# Mutating an antibody Fv against ribosomal protein uL23

The target was large ribosomal subunit protein uL23: MNLYEVLRRPLISEKNSVQAVQNKYVFEIAKGANKRMVKLAVEQAFNVTVEDVNMLHIPGKQKRMGRNLVQTAGLRKAIITLKEGDKITLFEGV

The starting Fv, numbered sequentially along its heavy (H:) and light (L:) chains, was: VH: QVQLQESGPGLVKPSETLSLTCTVSGFYVSIVDNHWVRQAPGKGLEWLGVINPSEKTNYNTPFTSRLTISVDTSKNQFSLKLSSVTAADTAVYYCARSNNGKFDHWGQGTLVTVSS VL: EIVLTQSPDFQSVTPKEKVTITCRASQSVGTNLHWYQQKPDQSPKLLIKHATTLESGIPSRFSGSGSGTDFTLTINSLEAEDAATYYCQQGYSSLLTFGQGTKLEIK

This is the structural model for those sequences.
Amino acid sequence: MNLYEVLRRPLISEKNSVQAVQNKYVFEIAKGANKRMVKLAVEQAFNVTVEDVNMLHIPGKQKRMGRNLVQTAGLRKAIITLKEGDKITLFEGV
Amino acid sequence: QVQLQESGPGLVKPSETLSLTCTVSGFYVSIVDNHWVRQAPGKGLEWLGVINPSEKTNYNTPFTSRLTISVDTSKNQFSLKLSSVTAADTAVYYCARSNNGKFDHWGQGTLVTVSS
Amino acid sequence: EIVLTQSPDFQSVTPKEKVTITCRASQSVGTNLHWYQQKPDQSPKLLIKHATTLESGIPSRFSGSGSGTDFTLTINSLEAEDAATYYCQQGYSSLLTFGQGTKLEIK
């Protein structure tokens, strides 16, 4: 897996906005990515120093597809803690 | 490697819509802020606007009524539409990406001429 | 709108000499001020980020200083390849702006 494929998109929500004030950033990540790959991908993509990575999996939901129940795809995310002084700042669009 | 590439017609008639596409590679268009910047011949850089990962936009004041920036995540592209163009819109158009207010990667630019 | 005013607009300089370009902001931008080099027929290239930090791959003869409203780009020993136009740009406001540019030529 190439490092540029690890980060799918930033996750911007009210909870994630509070984490950004605490120098924590949340990204949806590719399936199969590990902590080391996420650290390197963030450091390469944003030219920052990552101090910590917390990996989370949000399981998919069951829904009806005709007569069958199916599991929707889950979400893998990572919570990234940056070195003090480093930032990932994107336009917020209020 | 991170790359951005502008494409679109190099000649546009006055009063028509200027339309450009930026194709990105080496990153997903959805991870950063993406911008359009232009430069009239012999002039300085002019920021046009931004689209963020949530598809929210902000446009430079003179362009708010004429400019649309959009994204197509399935093609890893973002686009510019500038309506009602005049000769004053003749410029080299650049796409660029940013983090924390700085432009770290730029496309090569494409000249768009507005002429009858 | 935050206006960035560069000085000078144009300068002709002897190789190996020190060059200083200033950028003044109409209001404070903290350290969210960046410098770009643009050579003829090329796209801009980031030189200095966040007022003072050298971008990777940029020669150490380039440096930046300042905060708030007054910023300086310095080239300590000018080389022929440094002939270009230099722009400052602020990222503090949601409405991004560039300075008008400073063109450097080599004597």

All structures and binding outcomes here were computed, not measured.

## Step 1: H:proline 53 to glutamine, H:lysine 56 to histidine

These two mutations were predicted to impair binding severely. In CDR-H2, H:Pro53 had rested against target Pro10 and Leu90, and H:Lys56 against target Gly93. The variant could not be placed reliably on the target. Losing proline's rigid, nonpolar ring may have mattered, though neither mutation was tested alone. The starting Fv remained the working design.

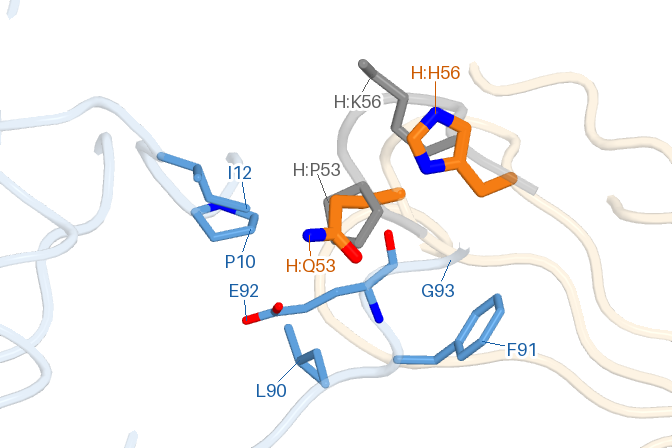
H:proline 53 to glutamine and H:lysine 56 to histidine near target Pro10, Leu90 and Gly93, with old side chains gray, new ones orange and target residues blue. These views use one predicted model apiece and draw its polar contacts as dashes; the text counts only contacts that most of the models share.

## Step 2: H:tyrosine 28 to glycine, H:asparagine 58 to leucine

Modelling this pair suggested better binding. In CDR-H1, H:Tyr28 had leaned on target Glu5 and Arg8, whereas glycine only grazed target Tyr4. In CDR-H2, leucine kept asparagine's contact with target Phe91, plausibly giving that ring a more suitable, nonpolar neighbor.

Elsewhere, H:Ser30 lost its hydrogen bond to the target's Arg8 backbone, while H:Val2, H:Gly26 and H:Arg97 gained contacts with target Gln44. Both mutations entered the working design.

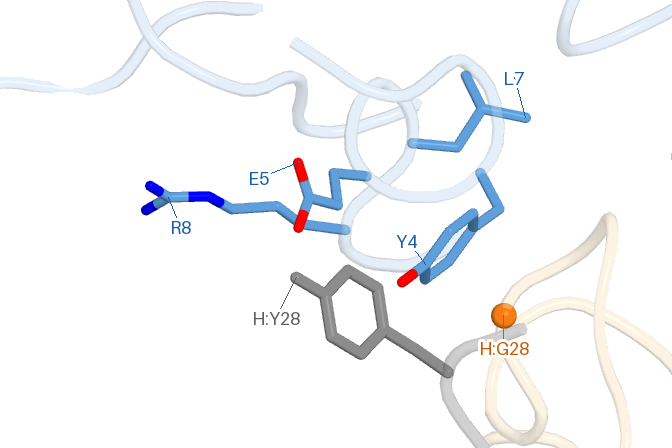
H:tyrosine 28 to glycine beside target Tyr4, Glu5 and Arg8.

## Step 3: H:asparagine 52 to isoleucine, H:asparagine 99 to leucine, L:leucine 96 to tryptophan

The call for this trio was that predicted binding went up. H:Ile52 gave up asparagine's hydrogen bond to the backbone of target Phe91 but still lay against that residue. In CDR-L3, L:Trp96 reached the same phenylalanine, where leucine had made no lasting contact. In CDR-H3, H:Leu99 shed hydrogen bonds to the target backbone at Phe46, Lys87 and Thr89, and nestled against target Phe46 and Ile88.

Neighboring H:Asn100 picked up target Lys87, and H:Val32 met target Leu90, although some contacts with target Gln44 and Leu90 disappeared. Covering hydrophobic surface apparently outweighed the lost hydrogen bonds. All three mutations were carried forward.

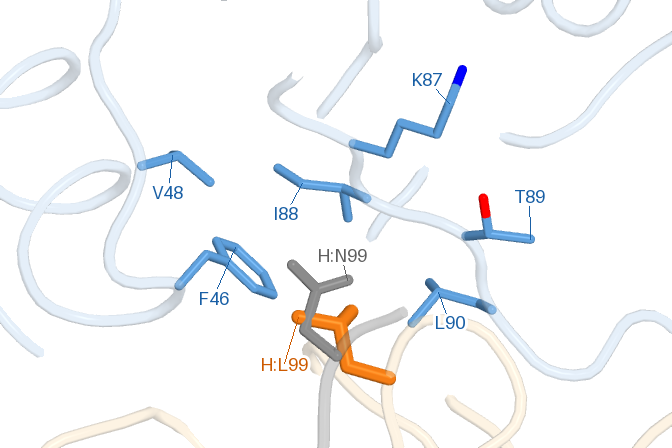
H:asparagine 99 to leucine among target Phe46, Lys87, Ile88 and Thr89.

## Step 4: H:glycine 26 to leucine, H:aspartate 33 to asparagine

In the model, these CDR-H1 mutations seemed to hurt binding. H:Leu26 turned a glancing contact with target Tyr4 into a firmer one. H:Asn33 still touched target Leu90 and Phe91, but its hydrogen bond moved from the phenylalanine's backbone to the leucine's. Meanwhile H:Val32 lost target Leu90 and H:Leu58 lost target Phe91, suggesting a disturbed fit around that patch. Neither mutation was kept.

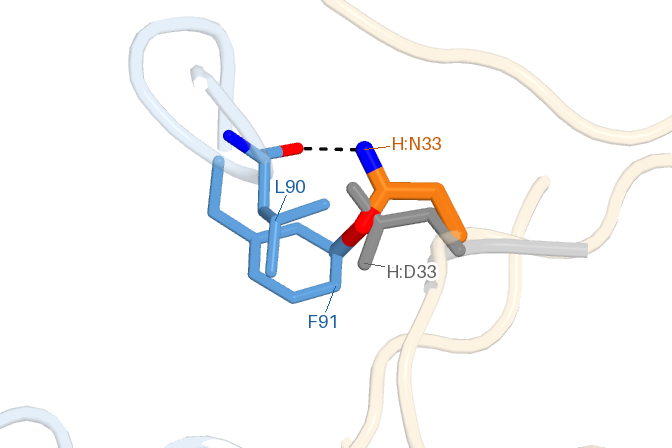
H:aspartate 33 to asparagine beside target Leu90 and Phe91.

## Step 5: H:phenylalanine 27 to isoleucine, H:arginine 97 to tryptophan, L:tryptophan 96 to tyrosine

A large loss of predicted binding followed these mutations. Previously, H:Phe27 had brushed target Tyr4 and Ala45, H:Arg97 had hydrogen-bonded to that alanine's backbone, and L:Trp96 had sat against target Phe91. No dependable complex emerged, so the damage could not be traced to a particular contact. The working design stood.

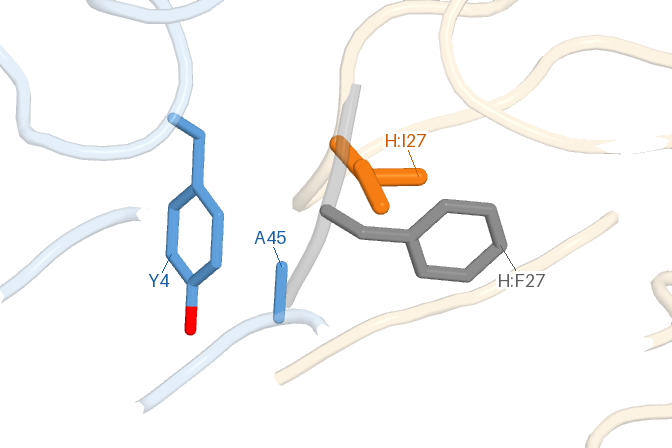
H:phenylalanine 27 to isoleucine near target Tyr4 and Ala45.

## Step 6: H:phenylalanine 27 to lysine, L:serine 94 to valine

Evaluating this pair suggested far poorer binding, with no trustworthy bound structure, and it was dropped. The old contacts explained little: H:Phe27 had only skimmed target Tyr4 and Ala45, and L:Ser94 target Phe91. An aromatic residue early in CDR-H1 often supports the loop itself, which might account for trouble with both isoleucine and lysine there.

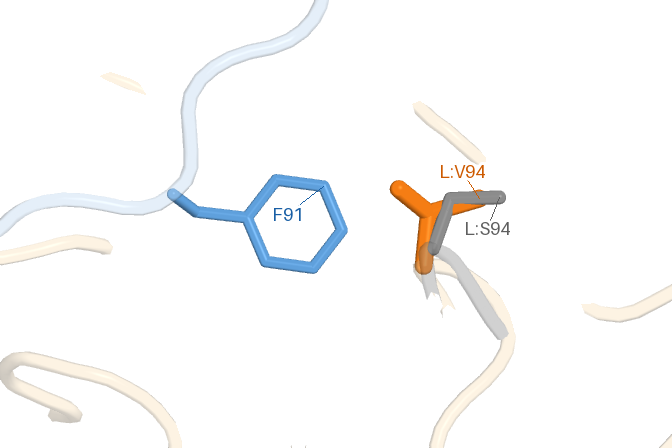
L:serine 94 to valine near target Phe91, with the variant overlaid on the earlier design's pose.

## Step 7: H:valine 50 to alanine, H:serine 98 to threonine, H:glycine 101 to leucine

Here the computed verdict was that binding stayed about flat. The smaller H:Ala50 lost valine's contact with target Phe91. In CDR-H3, H:Thr98 grazed target Leu90 as serine had, and H:Leu101 just reached target Thr89. Gains elsewhere, including L:Ser94 against target Phe91 and an H:Gly26 hydrogen bond to target Gln44, may have offset the loss. The mutations were not adopted.

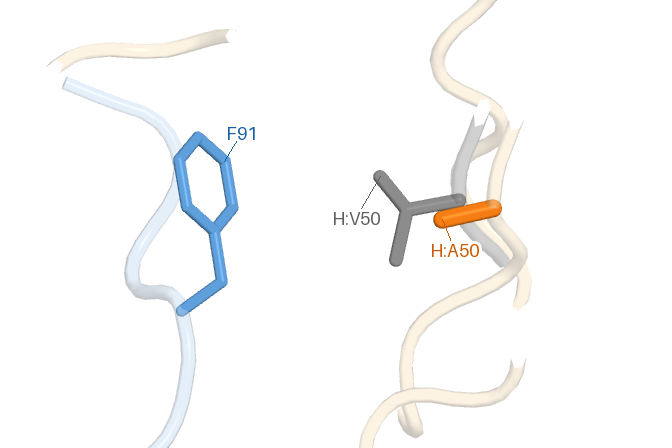
H:valine 50 to alanine beside target Phe91.

## Step 8: H:aspartate 33 to leucine, H:proline 53 to methionine

This pair seemed to hurt predicted binding badly, leaving the Fv's placement uncertain. Leucine's side chain could not supply the hydrogen bond that H:Asp33 had made to the target's Phe91 backbone, and flexible methionine replaced the ring resting on target Pro10. Either loss could have been responsible, and both mutations were discarded.

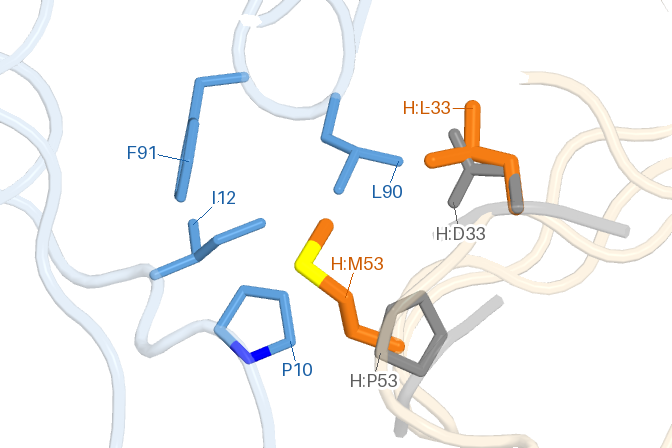
H:proline 53 to methionine and H:aspartate 33 to leucine near target Pro10, Leu90 and Phe91.

## Step 9: H:serine 30 to arginine, H:isoleucine 31 to valine, H:leucine 99 to glutamate

The predicted consequence of these changes was severely impaired binding. H:Ser30 had only skirted target Arg8, Arg9 and Pro10, but H:Ile31 had pressed on target Leu7 and Phe46, and H:Leu99 on target Phe46 and Ile88. The new contacts could not be established. A charge facing hydrophobic residues, a shortened side chain and an arginine near the target's own arginines were all plausible liabilities. None was kept.

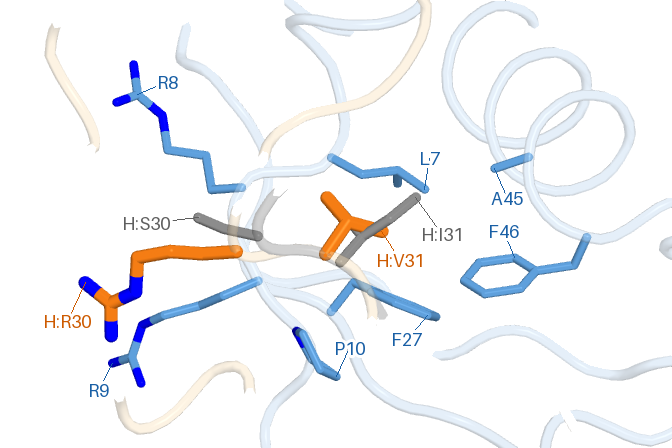
H:isoleucine 31 to valine and H:serine 30 to arginine near target Leu7, Arg8, Arg9 and Phe46.

## Step 10: H:leucine 58 to threonine, H:arginine 97 to lysine

Calculations on this pair pointed to poorer binding. H:Thr58 still met target Phe91, and H:Lys97 preserved the hydrogen bond to the target's Ala45 backbone. H:Gly26 gained a bond to target Gln44, while H:Val32 lost target Leu90. These small shifts gave no clear explanation, though smaller, more polar threonine may have covered the phenylalanine less well. The working design was unchanged.

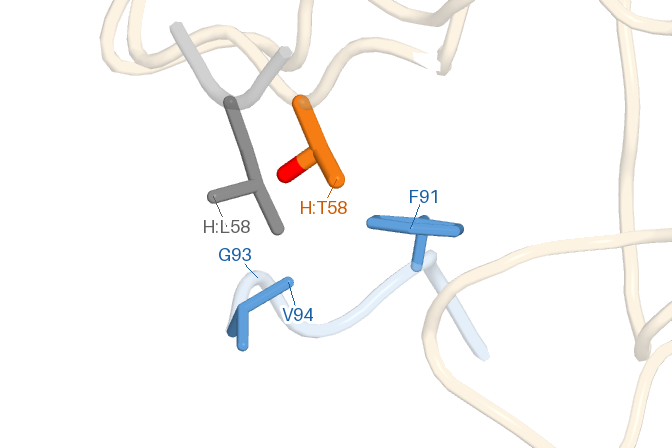
H:leucine 58 to threonine near target Phe91, Gly93 and Val94.

## Step 11: H:serine 30 to phenylalanine, H:aspartate 33 to glutamate, L:serine 94 to lysine

The prediction for this set had binding sharply down, with no convincing bound arrangement. Both serines had made only marginal contact, whereas H:Asp33 had fitted against target Leu90 and Phe91. Glutamate kept the charge, but its extra length may have spoiled the hydrogen bond; the two bulky newcomers could also have contributed. All three were set aside.

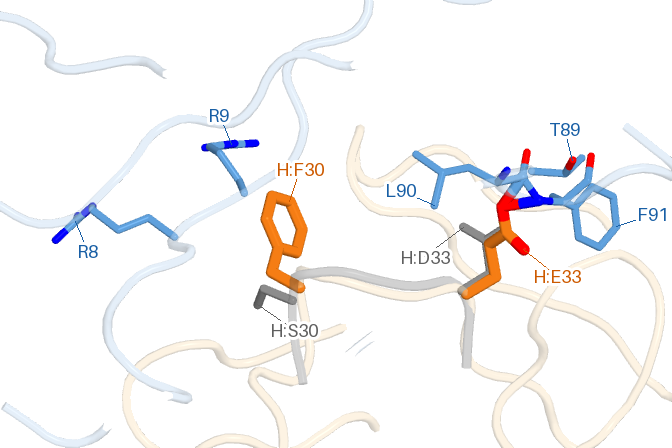
H:aspartate 33 to glutamate and H:serine 30 to phenylalanine near target Arg8, Arg9, Leu90 and Phe91.

## Step 12: H:serine 30 to glycine, L:threonine 31 to lysine

These mutations seemed not to matter for modelled binding. H:Gly30 brushed target Arg8, Arg9 and Pro10 just as serine had, and neither L:Thr31 nor L:Lys31, in CDR-L1, held a target contact. Little changed at the interface, and the pair was not carried forward.

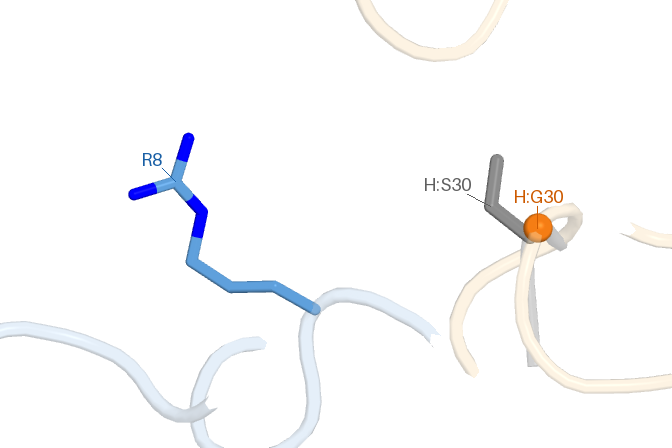
H:serine 30 to glycine beside target Arg8.

## Step 13: H:serine 30 to tyrosine, H:valine 50 to isoleucine

Together these changes had essentially no net effect on predicted binding. H:Tyr30 lay more fully against target Arg8 and Arg9, and H:Ile50 maintained contact with target Phe91. However, H:Val32 lost target Leu90 and H:Ile52 lost target Phe91, perhaps cancelling any gain. That a ring was tolerated here made H:Phe30 a less likely culprit in step 11. The working design stayed put.

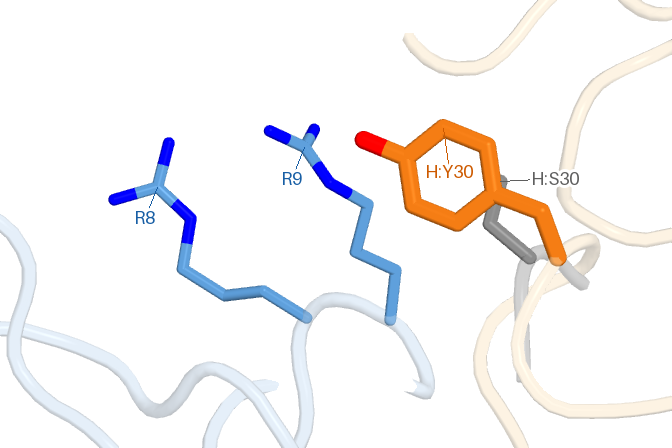
H:serine 30 to tyrosine beside target Arg8 and Arg9.

## Step 14: H:phenylalanine 27 to tyrosine, H:asparagine 34 to histidine

Modelling these CDR-H1 mutations indicated better binding. H:Tyr27 touched target Tyr4 and Ala45 as lightly as phenylalanine had, and H:His34, like asparagine, made no stable target contact. The H:Gly26 backbone regained its hydrogen bond to target Gln44, but that had also happened in steps 7 and 10 without improvement. The contacts thus left the gain unexplained; better support for the loop was one possibility. Both mutations joined the working design.

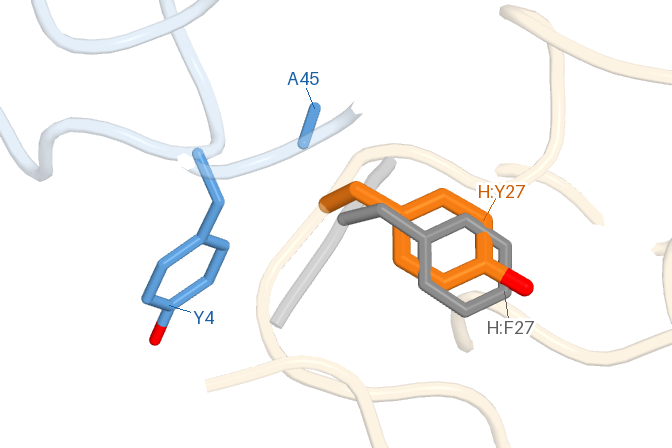
H:phenylalanine 27 to tyrosine near target Tyr4 and Ala45.

## Step 15: H:leucine 99 to tyrosine, L:serine 94 to threonine

The call on this pair was that expected binding went down. H:Tyr99 stayed against target Phe46 and hydrogen-bonded to its backbone, but lost leucine's contact with target Ile88. H:Asn100 also lost a hydrogen bond to target Thr89, so the larger ring may have unsettled CDR-H3. L:Ser94 had by then settled against target Gly93, whereas threonine merely grazed target Phe91. Neither mutation was retained.

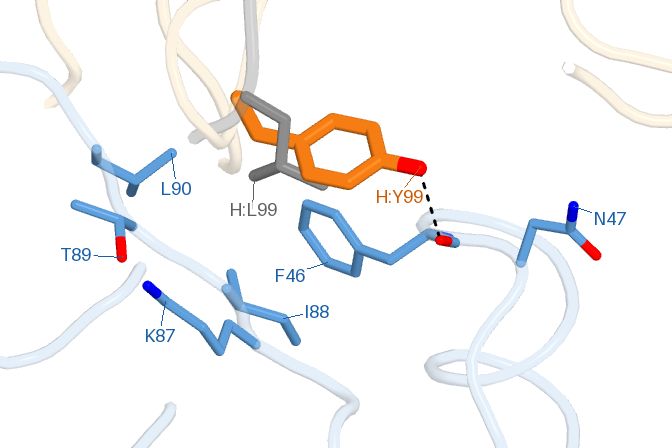
H:leucine 99 to tyrosine among target Phe46, Ile88 and Thr89.

## Step 16: H:tyrosine 27 to tryptophan, H:aspartate 33 to arginine, H:proline 53 to alanine

This trio appeared to harm computed binding greatly, and no reliable structure of the complex resulted. It enlarged the ring near target Tyr4 and Ala45, put a long positive side chain where aspartate had met target Leu90 and Phe91, and removed the proline facing target Pro10. Their separate effects were unknown, and the variant was rejected.

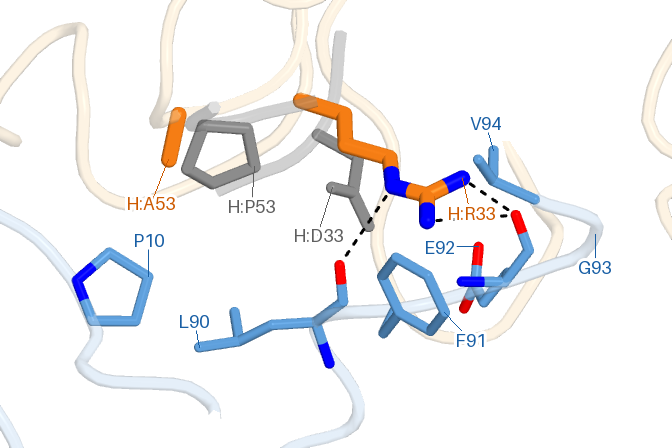
H:aspartate 33 to arginine and H:proline 53 to alanine near target Pro10, Leu90 and Phe91.

## What uL23 wanted from a binder

The best design combined the mutations of steps 2, 3 and 14: H:Tyr27, H:Gly28, H:His34, H:Ile52, H:Leu58, H:Leu99 and L:Trp96. It was predicted to bind far better than the starting Fv, through a confidently modelled interface.

Its sequence was: VH: QVQLQESGPGLVKPSETLSLTCTVSGYGVSIVDHHWVRQAPGKGLEWLGVIIPSEKTLYNTPFTSRLTISVDTSKNQFSLKLSSVTAADTAVYYCARSLNGKFDHWGQGTLVTVSS VL: EIVLTQSPDFQSVTPKEKVTITCRASQSVGTNLHWYQQKPDQSPKLLIKHATTLESGIPSRFSGSGSGTDFTLTINSLEAEDAATYYCQQGYSSLWTFGQGTKLEIK

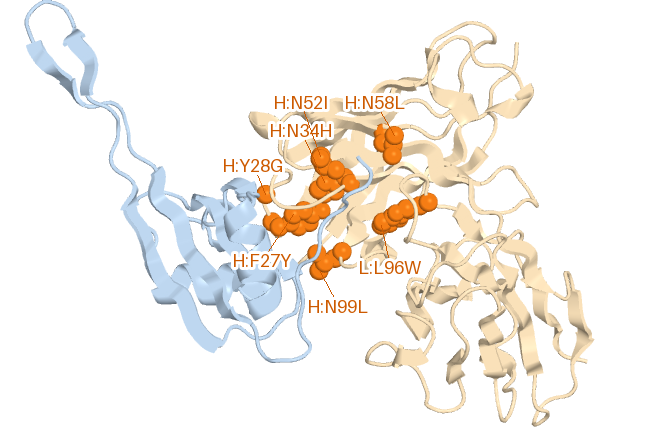
The whole final complex, with the target pale blue, the binder pale orange and side chains that differ from the start as orange spheres.

The predictions favored nonpolar cover for two target patches. Target Phe91 was surrounded by H:Val50, H:Ile52, H:Leu58 and L:Trp96. Target Phe46 was met by the aliphatic H:Ile31, H:Val32 and H:Leu99, a group that also reached target Leu7 and Ile88.

They also favored keeping polar side chains that bonded to the target's backbone: H:Asp33 at Phe91, H:Arg97 at Ala45, and H:Asn100 at Lys87 and Thr89. The preferred loops had H:Pro53 against target Pro10, an aromatic H:Tyr27, and H:Gly26 and H:Gly28 bonding through their backbones to target Gln44 and Tyr4. H:Ser30 and H:Val50 tolerated some variation.

The predictions argued most consistently against replacing H:Asp33 or H:Pro53. They also disfavored variants with isoleucine or lysine at H:27, glutamate or tyrosine at H:99, or a substitute for H:Arg97. Because every step combined mutations, these preferences were inferences from groups of changes rather than verdicts on single residues.